User: The target is the tail completion protein gp17 from Alphaproteobacteria: MNSEQGAAGALVSALVTVLREVAGLSQVSDGIPLQAGDAAAVIEAGPETDWGFKGGEGAEVRVAILVTCGGETPARARLLVERTRAAVATIGPDLAGWTLVGLTMLRSRVVREAGPKWIAVVEYRARMMRATVLG

My starting nanobody is: QVQLQESGGGLVQPGGSLRLSCAASGSFFSLSDMGWYRQTPGNQRELVATITSGGSTNYADSLKGRFTISRENAENTVYLQMNSLKPEDTAIYYCKYEFTLGSGVDSHYWGQGTQVTVSS

Here is the predicted structure of the unmutated complex.
């Protein structure tokens, strides 16, 4: 699509696409929305740092996926996390001109928020490159 | 996006009290670290108080015992109780919402500020 798109933008776009297909998620947002409804997934992109290699561009991107949902127990949040992780595992390798060369889950946790409501947090590190054309 | 709405500022006599409030939009308040900062003309913004998502507090040394930060997660709100106000406390007070995850994801949001004026 746009050869000027950065690694974080390409990653977030891919995550939005796959997370919209997750059964049980009602909303997928790039960034924290003003209102997150029940069963919403939010993608927060973190820092992008140079992951240099010979002959091309490399980037390391940190990203968090937050899932909110209601319930008396965290069981529903855990289910949505498992579905989210499964969907994330399907992205790539080609992301809008970048190649995803590594995608590592760093941590996952579920915490209670006010009321019968839960937040799940899943954090990833992506390593991406733009391949040099080899003739 | 996170929006922060500050309130409770105003004009107060020395020795008086004010309670500042900062309401945050969004669902993830319970994971945030919140803070209050203040700024006078010509100076850098300075720390007043912080409160972590877990409830641990930290205060600027110069404000010992006069200011108390607290949070109410059910209302997505952080508070600053300011007692024994002095003319040097006159400043614009800013709320900060910080969303820091693990070693990598770090998002910061600031309010527009609320003026506190302590007239001598």
């Amino acid at each position: 699509m746009n050869s000027e798109q950065g690694a974080a933008g390409a990653l977030v776009s891919a995550l939005v696409t796959v997370l919209r297909e997750v059964a049980g998620l009602s909303q997928v947002s790039d960034g924290i929305p003003l209102q997150a409804g029940d069963a919403a997934a939010v993608i927060e992109a973190g820092p992008e740092t140079d992951w240099g290699f010979k002959g091309g561009e490399g980037a390391e991107v940190r990203v968090a996926i937050l899932v909110t949902c209601g319930g008396e127990t965290p069981a529903r949040a855990r289910l949505l996390v498992e579905r989210t992780r499964a969907a994330v595992a399907t992205i790539g390798p080609d992301l809008a001109g970048w190649t995803l060369v590594g995608l590592t889950m760093l941590r996952s946790r579920v915490v209670r928020e006010a009321g019968p409501k839960w937040i799940a947090v899943v954090e990833y590190r992506a390593r991406m490159m733009r391949a040099t054309v080899l003739g | 996006q996170v929006q922060l709405q500050e309130s409770g500022g105003g004009l107060v006599q020395p020795g008086g009290s004010l309670r500042l409030s900062c309401a945050a939009s969004g669902s993830f308040f319970s994971l945030s670290d919140m803070g209050w900062y203040r700024q006078t003309p010509g100076n850098q913004r300075e720390l007043v108080a912080t409160i972590t998502s877990g409830g641990s507090t930290n205060y600027a040394d110069s404000l010992k015992g006069r200011f108390t930060i607290s949070r109410e997660n059910a209302e997505n709100t952080v508070y600053l109780q300011m007692n024994s106000l002095k003319p040097e406390d006159t400043a614009i007070y800013y709320c900060k919402y910080e969303f820091t995850l693990g070693s990598g994801v770090d998002s910061h949001y600031w309010g527009q500020g609320t003026q506190v004026t302590v007239s001598s």

How does it sit on the target?

Reply: It lies across several strands and nearby loops. Numbering each chain sequentially, CDR1's Phe28 rests against target Ile32, Val42, Leu66, Thr68 and Ile119. CDR3 spreads Phe99, Leu101 and Val105 over the strands, while its Ser107 hydrogen-bonds to target Glu44. All structures and binding effects here come from computation, not measurement.

User: Is the F99L variant a weaker or stronger partner for the target?

Reply: Stronger, the predictions suggest. In CDR3, Phe99 lies against target Glu44 and Leu66, whereas the smaller leucine only grazes target Ile32 and Leu66. These lighter contacts don't explain the gain. This design becomes the template, the basis for further mutations.

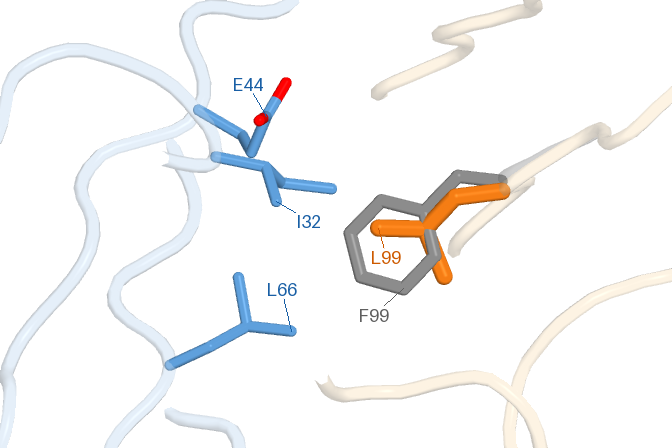
F99L beside target Ile32, Glu44 and Leu66, with the old side chain gray, the new one orange and target residues blue. Only one of the repeated predictions is pictured each time, with dashes for its possible hydrogen bonds; the text follows the consensus of the predictions, so the two can differ.

User: Would V105P hurt the binder's grip?

Reply: Yes, it is predicted to weaken binding. Binder Val105 covers target Glu44, Gly46, Val63 and Ala64, while proline makes no lasting contact. Leaving that patch largely bare may be the cost. The template stays.

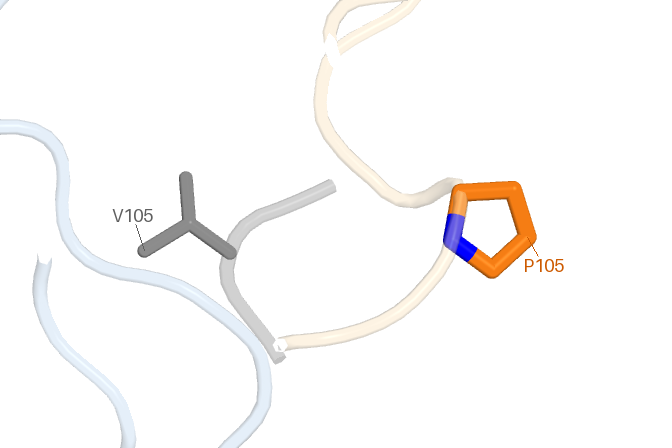
V105P, with the old binder laid onto the new pose.

User: Is the design with F28W, F29M and L31Y a stronger or weaker binder than the template?

Reply: Much weaker, by prediction. In the template, Phe28 fills a hydrophobic patch, Leu31 meets target Ile119 and Phe29 brushes target Glu113. The variant cannot be placed reliably. Larger rings may crowd the site, but no single mutation can be blamed.

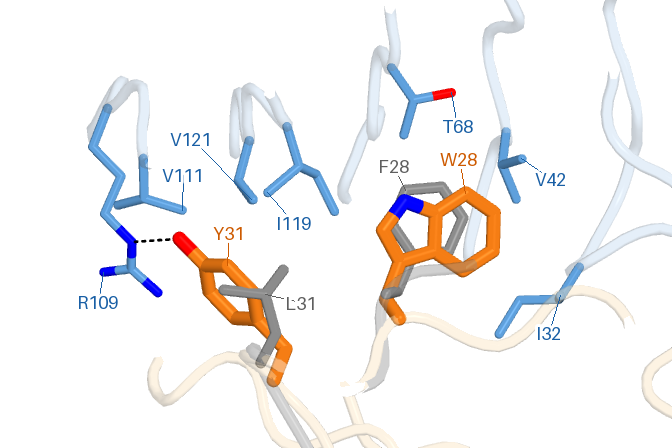
F28W and L31Y near target Ile32, Val42, Val111 and Ile119.

User: Can you tell me whether G26P, L101S and Y109Q together damage the interface?

Reply: Yes, predicted binding suffers. Leu101's packing against target Val121 and Glu123 gives way to glancing serine contacts, plausibly burying less surface. Binder position 109 loses its faint contacts, and 26 still skims target Leu34. Their separate effects are unknown.

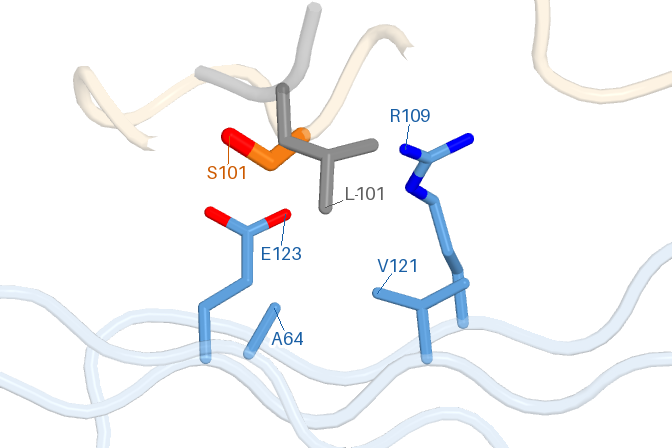
L101S near target Ala64, Arg109, Val121 and Glu123.

User: Does Y109I alone make a weaker or stronger partner?

Reply: A far weaker one, it appears from the modelling. Binder Tyr109 only brushes target Ile32 and Glu44, yet isoleucine leaves no dependable pose. Contacts don't account for this; perhaps tyrosine supports CDR3's shape.

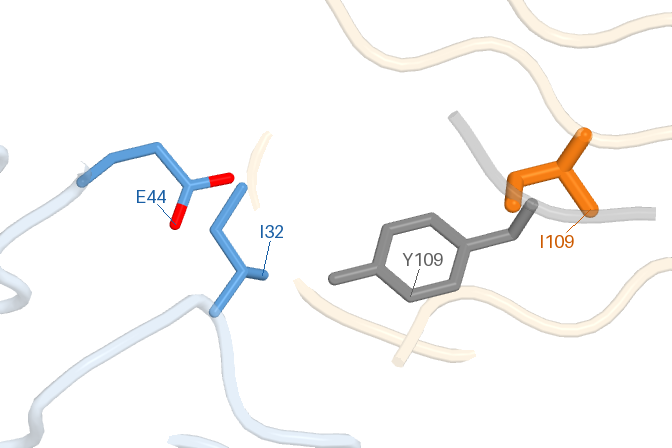
Y109I beside target Ile32 and Glu44.

User: Would E98F, V105P and D106F hurt the grip?

Reply: No, they are predicted to improve it, and all enter the template. Binder Asp106 has no stable contact, but Phe106 covers target Gly46, Arg62, Val63, Ala64 and Glu123. Pro105's backbone hydrogen-bonds to target Arg62, while binder position 98 stays unengaged. The ring seems to take over Val105's patch, which could explain why proline is now tolerated, though the mutations aren't separated here.

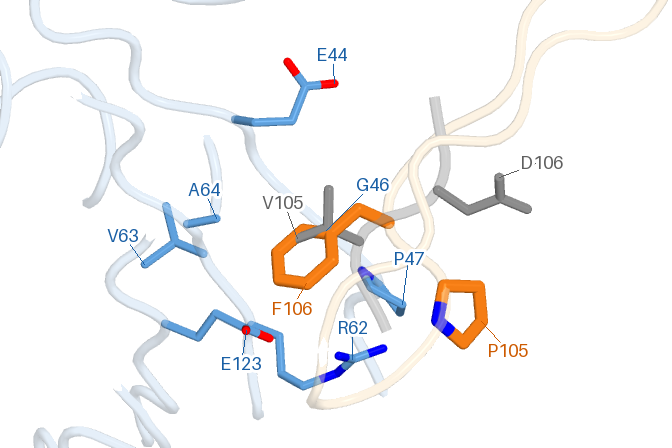
D106F and V105P near target Gly46, Arg62, Val63 and Ala64.

User: Is the S30A variant stronger or weaker than this template?

Reply: Stronger, as computed, so it is the new template. Ser30's hydrogen bond to target Glu113 becomes alanine packing, and Phe28's backbone bonds to that glutamate instead. Binder Leu31 also gains target Leu66 and Val121. A snugger CDR1 may outweigh the hydrogen bonds lost here and at binder Ser27 and Ser103.

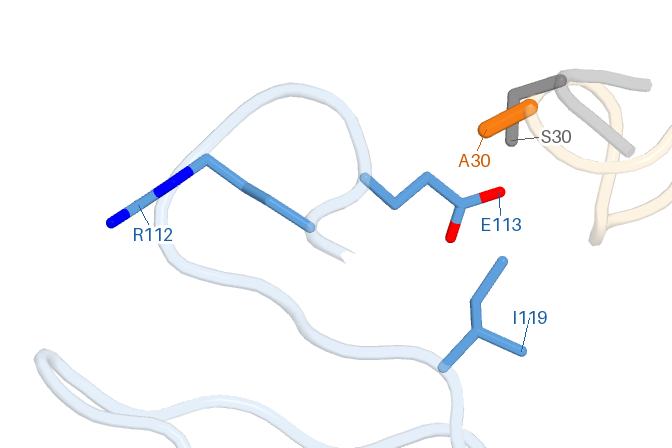
S30A beside target Arg112, Glu113 and Ile119.

User: Can you tell whether S27V, S103G and G104L damage the interface?

Reply: No, modelled binding benefits, and the template takes all three. Where Gly104 grazes target Pro47, leucine lies against both Pro47 and Arg62. Binder position 103 gives up hydrogen bonds to target Arg107 and Glu123, and 27 remains peripheral. Added nonpolar contact may repay those bonds, but the credit belongs to the set.

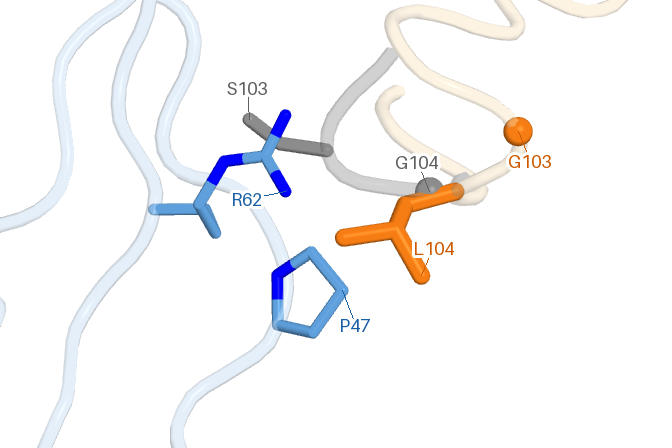
S103G and G104L near target Pro47 and Arg62, with the old binder laid onto the new pose.

User: Is the F106V variant a weaker or stronger partner?

Reply: Far weaker, the prediction indicates. Binder Phe106 spans target Glu44 through Pro47, plus Arg62 and Val63; valine reaches only Glu44. Target Gly46 has no side chain, so it probably offers a flat surface that a ring can cover and a short branch cannot.

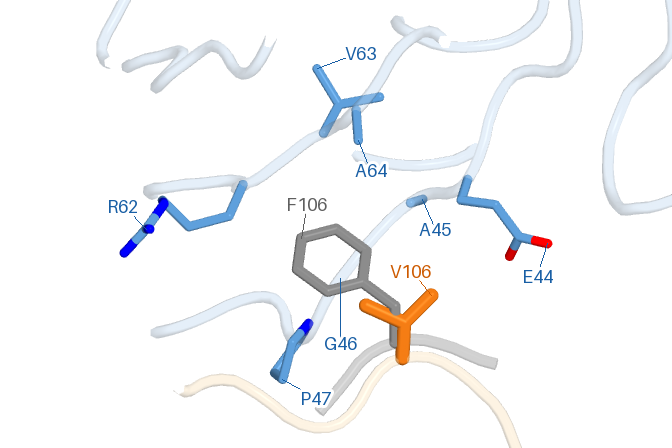
F106V against target Glu44 through Pro47 and Arg62 through Ala64.

User: Would F28R, A30D and L31Y loosen the binder's hold?

Reply: Yes, a severe weakening is predicted. In the template, Phe28 and Leu31 meet hydrophobic residues and Ala30 touches target Glu113; the variant finds no convincing placement. Burying arginine or setting aspartate beside glutamate could each be costly, as could tyrosine's bulk.

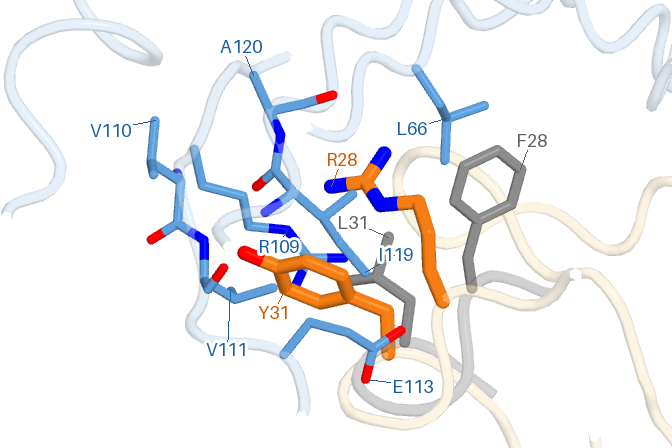
F28R and L31Y near target Leu66, Val111 and Ile119, with the variant laid onto the template's pose.

User: Is the design with F28D, L104I and Y109S stronger or weaker than the template?

Reply: Much weaker, in the prediction. Its pose is too uncertain to read contacts from. Aspartate seems ill suited to Phe28's greasy site, but losing binder Tyr109 or altering Leu104's fit on target Pro47 and Arg62 may contribute.

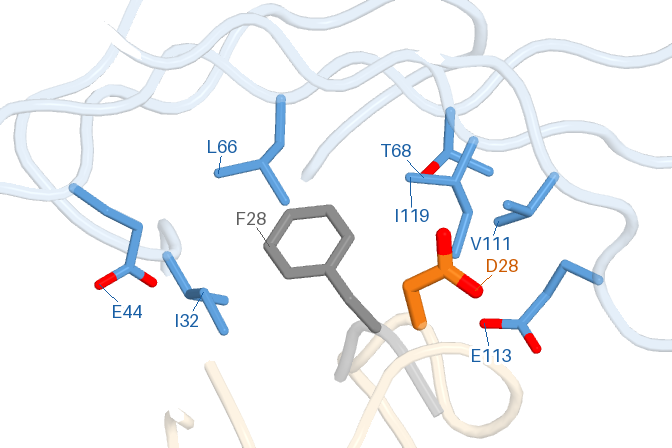
F28D near target Ile32, Leu66 and Ile119, with the variant laid onto the template's pose.

User: Could you tell me whether L104F damages the interface?

Reply: No, binding is expected to hold. Phenylalanine keeps leucine's contacts with target Pro47 and Arg62 and adds Gly46, to no clear advantage. Leucine apparently suffices, and the template keeps it.

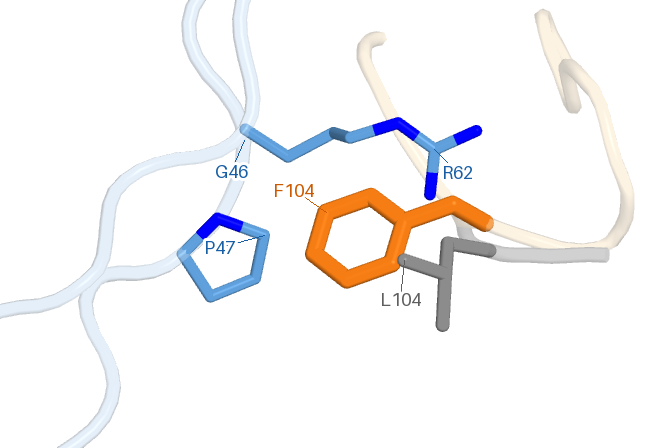
L104F beside target Gly46, Pro47 and Arg62.

User: Do L31I, L104I and P105V make a weaker or stronger partner?

Reply: Apparently neither, as modelled. Binder position 31 keeps target Val111 and trades Val121 for Ile119. Ile104 retains target Pro47 and Arg62, while Val105 touches Pro47 more lightly than proline does. These nonpolar swaps seem tolerated together, and the template is unchanged.

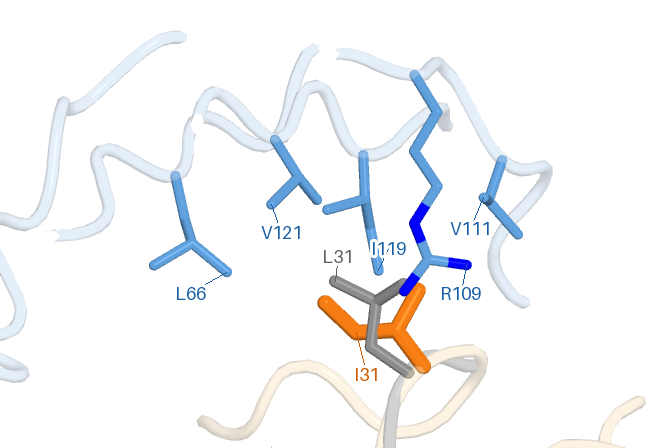
L31I near target Val111, Ile119 and Val121.

User: Would V27N, F29L and G102Y hurt the grip?

Reply: Yes, predicted binding falls sharply. Binder position 27 gains a hydrogen bond to target Ala36's backbone, 29 keeps its backbone bond to target Glu113, and 102 goes from grazing target Arg107 to resting on it. However, binder Leu31 and Pro105 lose target Val111 and Pro47 respectively. Both loops may shift, though the contacts hardly explain so large a drop.

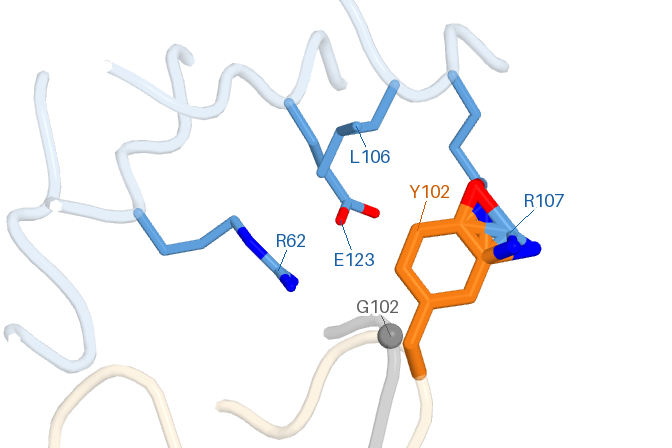
G102Y near target Arg62, Arg107 and Glu123.

User: Is the design with V27S, P105V and F106L stronger or weaker than the template?

Reply: Far weaker, as computed. Binder position 27 stays marginal, 105 eases off target Pro47, and Leu106 keeps only target Glu44 from the ring's broad footprint. This echoes F106V, suggesting that hydrophobicity alone isn't enough there.

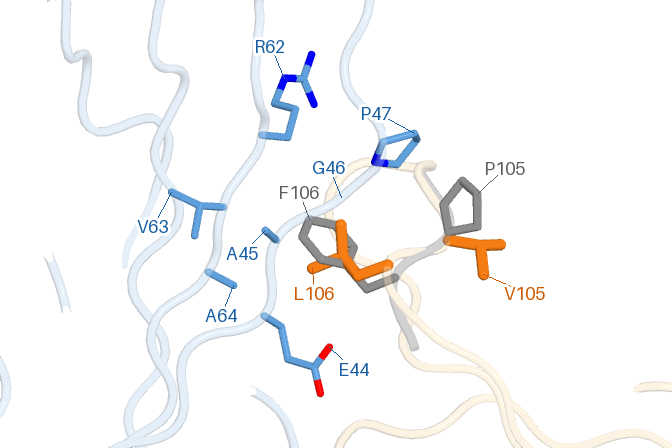
F106L and P105V near target Glu44, Gly46, Pro47 and Arg62.

User: Can you tell me whether G26D, G102V and L104F damage the interface?

Reply: Yes, binding is expected to suffer badly. The template's Gly26 skims target Ile32, and its Gly102 skims target Arg62, Arg107 and Glu123; the variant has no trustworthy pose. Since L104F alone is tolerated, suspicion falls on replacing the glycines, which may let the loops bend.

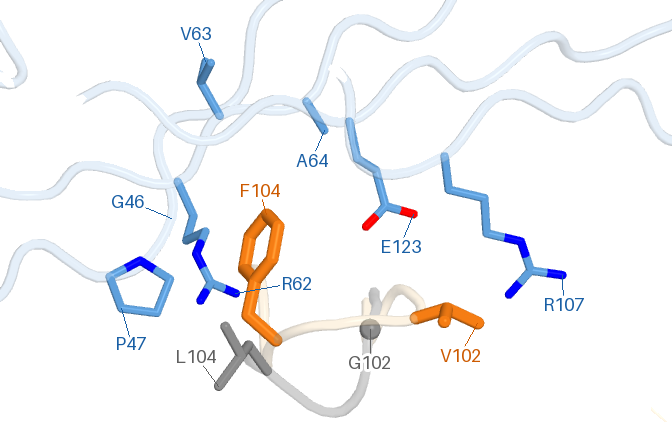
L104F and G102V near target Pro47, Arg62, Arg107 and Glu123.

User: Which design comes out best overall?

Reply: The template carrying S27V, S30A, E98F, F99L, S103G, G104L, V105P and D106F. It is predicted to bind far better than the start, with a confidently modelled interface.

Its sequence is: QVQLQESGGGLVQPGGSLRLSCAASGVFFALSDMGWYRQTPGNQRELVATITSGGSTNYADSLKGRFTISRENAENTVYLQMNSLKPEDTAIYYCKYFLTLGGLPFSHYWGQGTQVTVSS

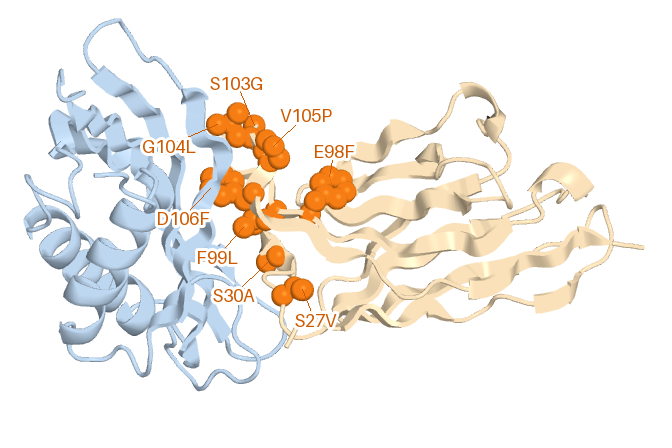
The final complex, with the target pale blue, the binder pale orange and side chains that differ from the start as orange spheres.

User: What does this target want from a binder?

Reply: The predictions favor two aromatic anchors: Phe28 on target Ile32, Val42, Leu66 and Ile119, and Phe106 across target Glu44 through Pro47, Arg62 and Val63. The evidence is cleaner for Phe106, since Phe28 never changes alone.

Around them, they favor alanine at binder position 30, leucine at 99 and 101, an aliphatic side chain at 31 and a sizeable hydrophobic one at 104. Hydrogen bonds link CDR1's backbone to target Glu113 and binder Ser107 to target Glu44.

They argue against shrinking binder Phe106 or replacing Tyr109. Less certainly, because those mutations come in groups, they disfavor charge at 28, extra bulk at 28 and 31, and replacing Gly26 or Gly102.